Student: The target is a carboxymuconolactone decarboxylase family protein from Pseudomonadota: MTIAEDNWNLIKKFTNLTLEDIEKQFVQIFPDLANKIIDDIYGSAYRRKHISMKTRHLITIGIISAMGGCENQLQFQLKAALSLGITPEEIREAFIQVAVFAGNARAINSATIFHSILTEEKINND

The starting nanobody is: QVQLQESGGGLVQAGGSLRLSCAASGSVSVSNFAGWYRQAPGKQREFVAISLVNNNLYAGSVKGRFTISRDNAKNTVYLQMNSLEPEDTAVYYCNVDGFFGGYWGQGTQVTVSA

Predicted starting complex, target first:
Amino acid sequence: MTIAEDNWNLIKKFTNLTLEDIEKQFVQIFPDLANKIIDDIYGSAYRRKHISMKTRHLITIGIISAMGGCENQLQFQLKAALSLGITPEEIREAFIQVAVFAGNARAINSATIFHSILTEEKINND
Amino acid sequence: QVQLQESGGGLVQAGGSLRLSCAASGSVSVSNFAGWYRQAPGKQREFVAISLVNNNLYAGSVKGRFTISRDNAKNTVYLQMNSLEPEDTAVYYCNVDGFFGGYWGQGTQVTVSA
């Protein structure tokens, strides 16, 4: 399997997965779908520059949260957001938008998943 | 079959050190998002450390004392715990997120005596 070098360089900003990991977990099970996802996301959508990558990823978080039923992907994408330098506060702001426009239940479910990743205990910055 | 196996827990005196290990098998890879969580008796499970793409995050109570690391060749994630305090007493759980979902270990007990 071959992933274009430019797509691979972008993918590395979101995940530590090696090419071998991707082949084992994704391409071997769904090769045509994996190629489509890689091309659509990393070869197209996430290369667009009219909004920043961080802004685009916050929109992704909002969409997945509002849809519901995507909890495994939401967990993955929340950790990817932290890896991109999106702050916990910015992520919580996306949940506010979900609460207002998609409902409190969706927002609470998403916030609960995020809490399981980072508890609300104070992180010491003193 | 997918499995996470924690080891390295035990009884240690305050000020001592332990290194926890979490070995992943099957299709689970520690090279992505790996983390450590802990649960003391009567408390909710809490975040300890997460290894991200470009950085690691630590709970404030352990920052500077604990270090998360991984060995991709052994498919193993570690938690080096130094300057242990009685308040660190808990069951420590390993978490690894694969693309298709997250996995949790069974936990290893750490007990820090005064």
């Amino acid at each position: 399997m071959t992933i274009a070098e430019d797509n691979w360089n972008l993918i590395k900003k979101f995940t530590n997965l090696t090419l071998e990991d991707i082949e084992k977990q994704f391409v071997q099970i769904f090769p045509d779908l994996a190629n489509k996802i890689i091309d659509d996301i990393y070869g197209s959508a996430y290369r667009r520059k009219h909004i920043s990558m961080k802004t685009r990823h916050l929109i992704t978080i909002g969409i997945i949260s509002a849809m519901g039923g995507c909890e495994n992907q939401l967990q993955f994408q929340l950790k990817a957001a932290l890896s991109l330098g999106i702050t916990p506060e910015e992520i919580r702001e996306a949940f506010i938008q979900v609460a207002v426009f998609a409902g409190n239940a969706r927002a609470i479910n998403s916030a609960t998943i995020f809490h399981s990743i980072l508890t609300e205990e104070k992180i010491n910055n003193d | 079959q997918v499995q996470l196996q924690e080891s390295g827990g035990g009884l240690v005196q305050a000020g001592g050190s332990l290194r926890l290990s979490c070995a992943a098998s099957g299709s689970v890879s520690v090279s992505n998002f790996a983390g450590w969580y802990r649960q003391a008796p009567g408390k909710q499970r809490e975040f300890v450390a997460i290894s991200l793409v470009n950085n690691n995050l630590y709970a404030g109570s352990v920052k500077g004392r604990f270090t998360i690391s991984r060995d991709n060749a052994k498919n193993t994630v570690y938690l080096q715990m130094n300057s242990l305090e009685p308040e660190d007493t808990a069951v420590y759980y390993c978490n690894v997120d694969g693309f298709f979902g997250g996995y949790w270990g069974q936990g290893t007990q750490v007990t820090v005596s005064a």

Tutor: All structures and binding changes here are computed predictions, not experimental observations.

Student: Numbering each chain sequentially, the first step is Leu52→Trp in the binder's CDR2. Leucine rests against target Lys79 and Leu82, and its backbone hydrogen-bonds to target Asn16. What happens?

Tutor: Predicted affinity falls sharply, and no reliable binding pose emerges. The indole ring is probably too bulky for this spot, so leucine stays.

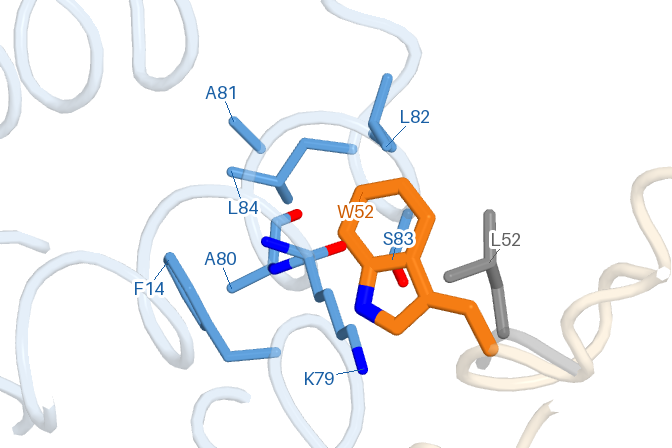
Leu52→Trp overlaid on the earlier pose, with the old side chain gray, the new one orange, and target residues, including Lys79 and Leu82, blue. Here and below, any dashes link polar atoms that lie close in one sampled model; a bond that most other predictions lack is treated as absent in the text.

Student: Next come Phe33→Tyr in CDR1 and Val53→His in CDR2. Phenylalanine touches target Phe76, Lys79 and Ala80. Valine touches target Thr15, Asn16 and Ser83, with a backbone hydrogen bond to that serine.

Tutor: Together they are predicted to impair binding severely, and the binder cannot be placed with confidence. Both add bulk and polarity at packed positions, so either could be responsible. Neither is kept.

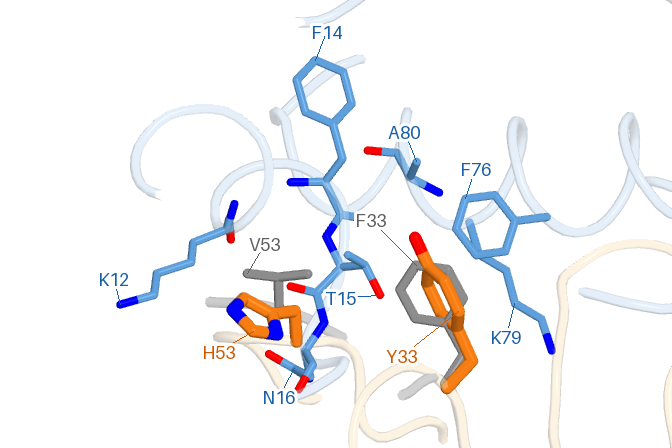
Phe33→Tyr and Val53→His overlaid on the earlier pose, near target Thr15, Asn16, Phe76 and Lys79.

Student: What about Asn55→Arg in CDR2, where asparagine only grazes target Ser83?

Tutor: Predicted affinity rises, making this the best design so far. Arginine lies against target Ser83 and hydrogen-bonds to target Asn125 and the backbone of Leu82, probably thanks to its longer reach. Elsewhere, binder Leu57 meets target Ile123, and binder Lys63 engages target Asn124 and Asn125.

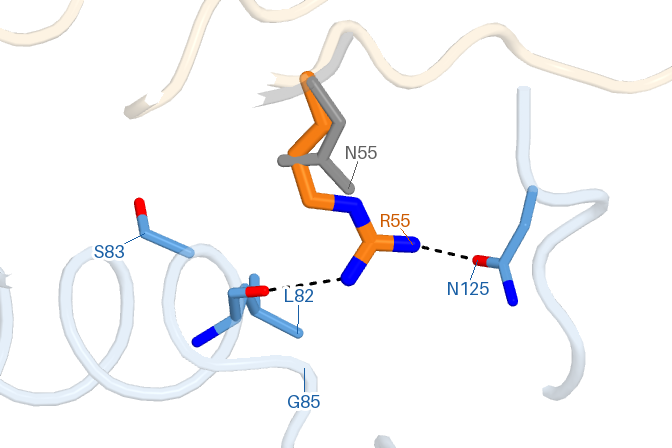
Asn55→Arg beside target Leu82, Ser83 and Asn125.

Student: Building on that, Leu57→Met changes the CDR2 residue touching target Ile123.

Tutor: Predicted affinity is essentially unchanged, so leucine remains. Methionine reaches target Leu82 and Leu118 as well as Ile123, but binder Arg55 and Lys63 give up some contact, which may cancel the gain.

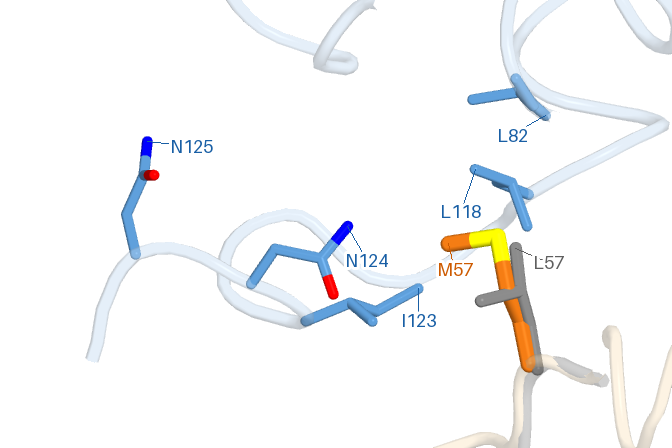
Leu57→Met among target Leu82, Leu118 and Ile123.

Student: And Arg55→Val, replacing the arginine that engages target Leu82, Ser83 and Asn125?

Tutor: The modelled interaction gets weaker. Valine makes no lasting contact with the target, presumably because its side chain is short and cannot donate hydrogen bonds. Arginine stays.

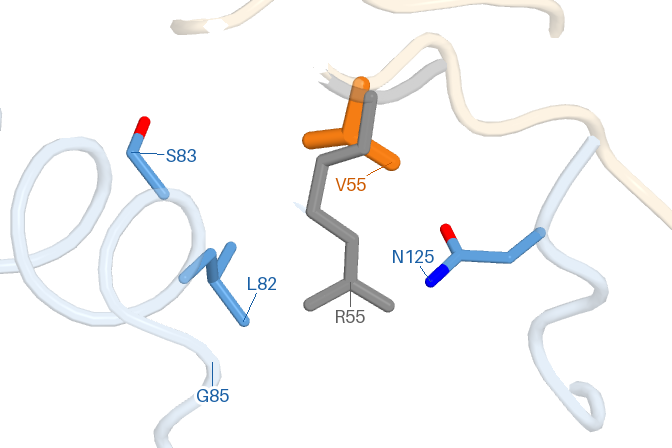
Arg55→Val near target Leu82, Ser83 and Asn125.

Student: The next step pairs Ser31→Asp in CDR1 with Gly98→Phe in CDR3. Serine hydrogen-bonds to target Asp21, while glycine just brushes target Gln25 and Phe76.

Tutor: Predicted binding is about the same, and the pair is not carried forward. Aspartate makes a backbone hydrogen bond to target Asn16 but puts its negative charge near target Asp21. Phenylalanine settles against target Leu17 and Gln25. The repulsion and the packing may offset each other.

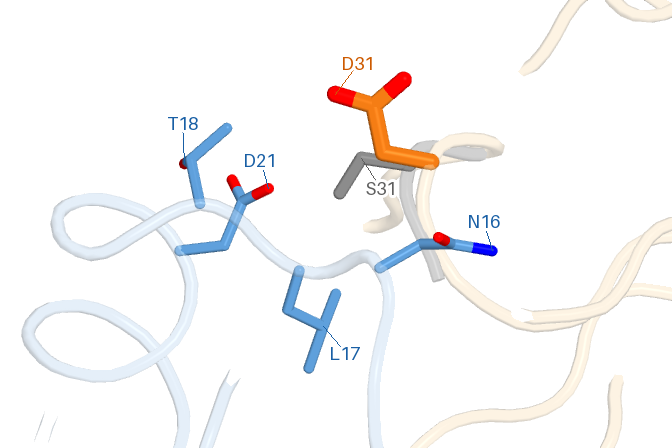
Ser31→Asp near target Asn16 and Asp21.

Student: What does Arg55→Ser do, again at the position contacting target Leu82, Ser83 and Asn125?

Tutor: Predicted affinity is lower, so arginine is retained. Like valine, serine finds no stable partner on the target, suggesting that polarity is not enough without reach.

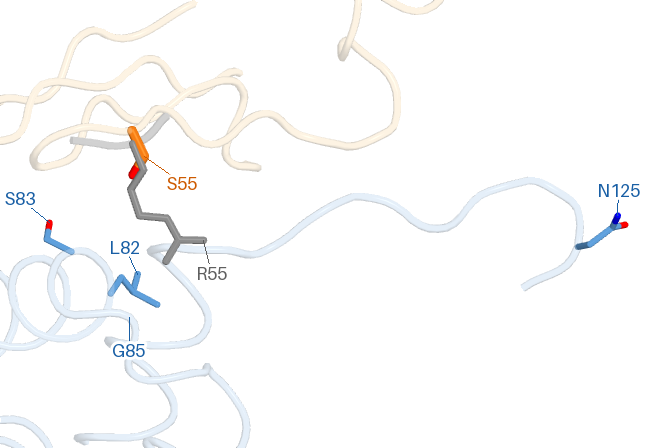
Arg55→Ser with target Leu82, Ser83 and Asn125.

Student: In CDR3, Asn95→Thr replaces a residue that hydrogen-bonds to target Lys79.

Tutor: Predicted affinity holds about level, and asparagine stays. Threonine has no persistent target contact, and binder Ile50 shifts from target Lys79 to Ile117. The asparagine's hydrogen bond therefore seems dispensable.

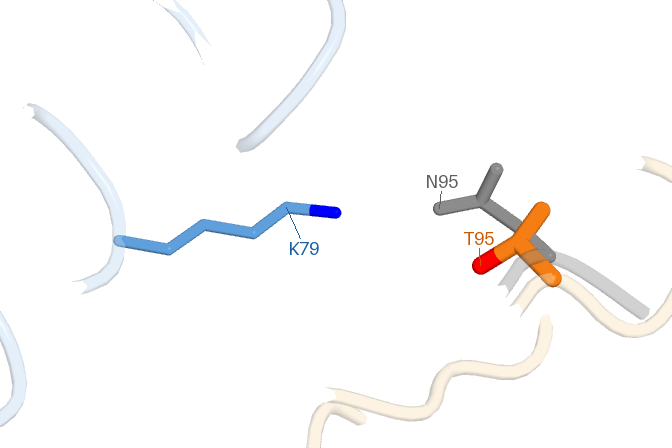
Asn95→Thr beside target Lys79.

Student: How about Leu52→Gln? In the best design so far, this leucine touches target Lys79, Leu82 and Ser83, with its backbone bonded to Asn16.

Tutor: It is predicted to destabilize the complex greatly and is dropped. There is no trustworthy pose to inspect, but glutamine is close to leucine in size, so its polarity is the likely problem.

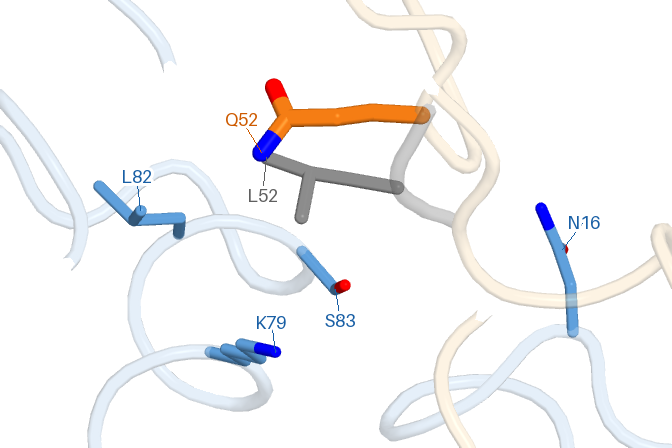
Leu52→Gln near target Asn16, Lys79, Leu82 and Ser83.

Student: And Leu52→Ser, against that same patch?

Tutor: Predicted affinity is far lower, again without a dependable pose. A small hydroxyl side chain probably cannot replace leucine's nonpolar packing against target Leu82 and the hydrocarbon stem of Lys79.

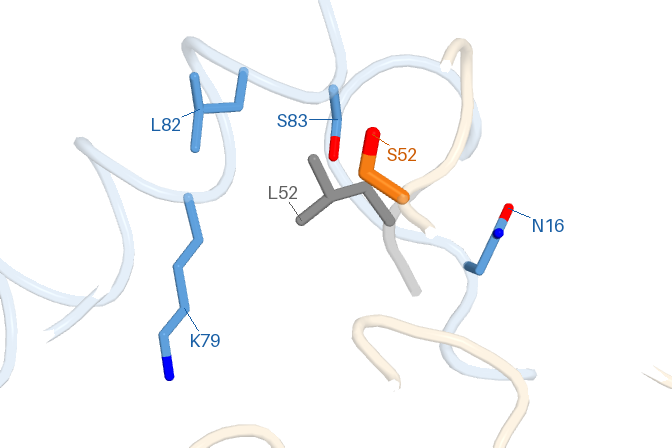
Leu52→Ser near target Asn16, Lys79, Leu82 and Ser83.

Student: Leu52→Trp now returns at that patch, this time with binder Arg55 present.

Tutor: The modelled interaction again gets much weaker, and the binder's placement is uncertain. Leucine stays, apparently suiting the site in both shape and hydrophobicity.

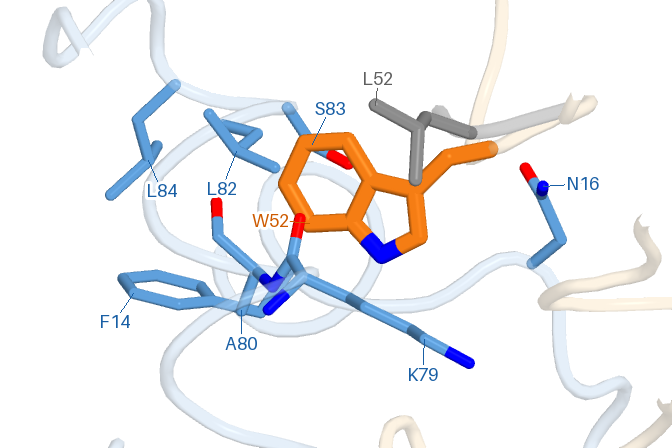
Leu52→Trp overlaid on the earlier pose, near target Phe14, Lys79, Leu82 and Ser83.

Student: Next are Phe99→Leu and Phe100→Met in CDR3. Binder Phe99 touches target Leu17, Phe26 and Phe76, with backbone hydrogen bonds to Gln25 and Gln73. Binder Phe100 touches target Gln25, Phe26 and Ile29, with a backbone hydrogen bond to Asn72.

Tutor: The pair is predicted to improve binding and joins the best design so far. Leucine keeps the same nonpolar partners, methionine keeps only target Ile29, and those backbone bonds drop out at this step. Binder Val53 gains target Phe14. The contacts do not readily explain the improvement, and neither substitution can be credited alone.

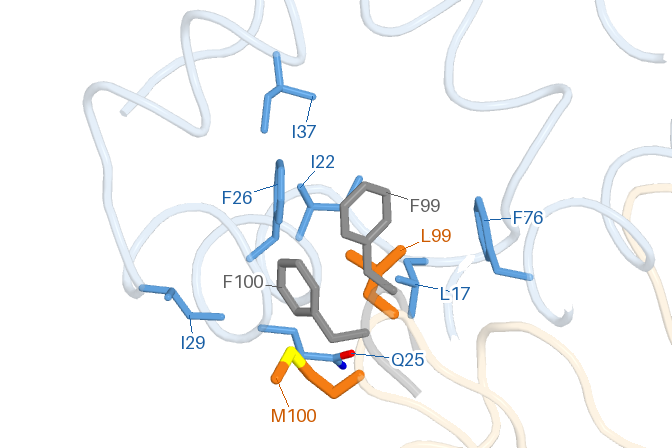
Phe99→Leu and Phe100→Met among target Leu17, Phe26, Ile29 and Phe76.

Student: Then comes Asp97→Gln in CDR3. The aspartate lies against target Lys79 and forms a salt bridge with it.

Tutor: This is predicted to stabilize the complex, and it is kept. Glutamine hydrogen-bonds to target Lys79 and fits against Gln75, Phe76 and Lys79. The broader packing of a longer, neutral side chain seems to outweigh the lost charge pairing.

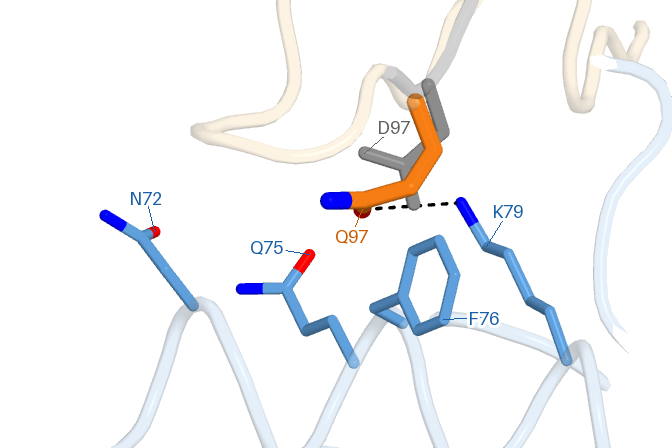
Asp97→Gln beside target Gln75, Phe76 and Lys79.

Student: What about Val53→Ser? This CDR2 valine now touches target Lys13, Phe14, Thr15, Asn16 and Ser83, and its backbone bonds to Ser83.

Tutor: Predicted affinity falls steeply, so valine remains. Serine keeps the backbone bond and the contact with target Thr15, and adds a hydrogen bond to the backbone of target Lys12. That probably cannot repay the loss of valine's other packing.

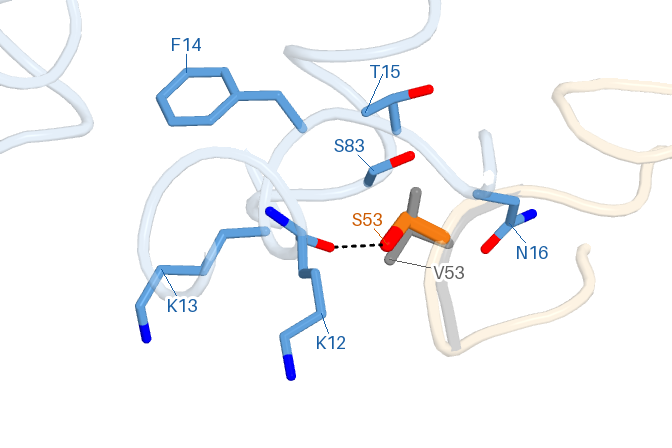
Val53→Ser near target Lys12 through Asn16, and Ser83.

Student: And Asn95→Tyr, at the CDR3 asparagine bonded to target Lys79?

Tutor: It is predicted to impair binding greatly and is set aside. Tyrosine hydrogen-bonds to target Gln75 and Lys79, so the contacts leave the loss unexplained. Since threonine is tolerated, the ring may simply be too large.

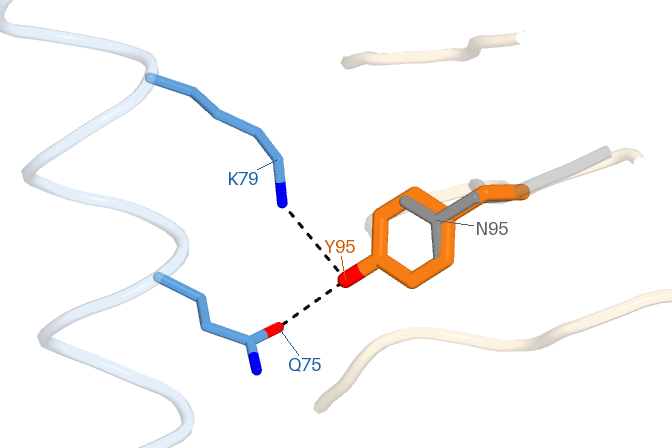
Asn95→Tyr with target Gln75 and Lys79.

Student: What does Ser31→Asp do alone, replacing the CDR1 serine bonded to target Asp21?

Tutor: The modelled interaction gets weaker, and serine stays. A hydrogen bond gives way to neighboring negative charges, which likely repel. Gly98→Phe may have masked this cost earlier, though the rest of the binder has changed since.

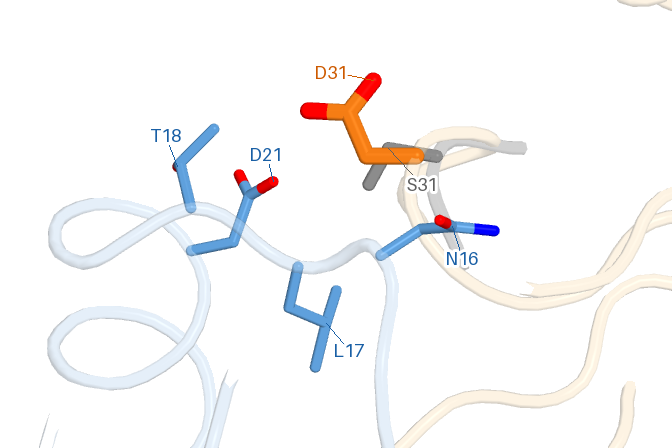
Ser31→Asp beside target Leu17, Thr18 and Asp21.

Student: Which design is best overall?

Tutor: The one carrying Asn55→Arg, Asp97→Gln, Phe99→Leu and Phe100→Met. Its predicted affinity is far higher than the starting design's, and its interface is modelled with confidence. Its sequence is: QVQLQESGGGLVQAGGSLRLSCAASGSVSVSNFAGWYRQAPGKQREFVAISLVNRNLYAGSVKGRFTISRDNAKNTVYLQMNSLEPEDTAVYYCNVQGLMGGYWGQGTQVTVSA

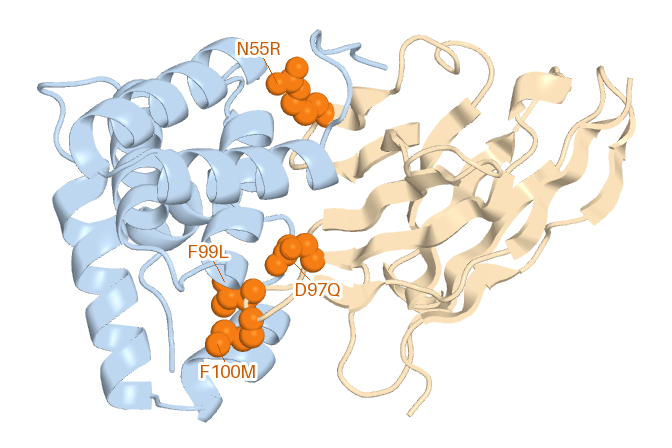
The final complex, with the target pale blue, the binder pale orange, and side chains that differ from the start as orange spheres.

Student: So what does this target want from a binder?

Tutor: The predictions favor medium and small aliphatic side chains in CDR2: Leu52 against target Lys79, Leu82 and Ser83, and Val53 between target Ser83 and the stretch from Lys13 to Asn16. Nearby, they favor a long hydrogen-bond donor, binder Arg55.

In CDR3, they favor neutral Gln97 against target Lys79, a small residue at position 95, and the flexible, nonpolar pair Leu99 and Met100, with the leucine on target Phe26 and Phe76. Binder Asn32, Phe33, Tyr37 and Phe47 also line the interface, though no step isolates their contributions.

They disfavor polar or bulky replacements for binder Leu52, serine at 53, short side chains at 55, a large ring at 95, and negative charge at 31, facing target Asp21.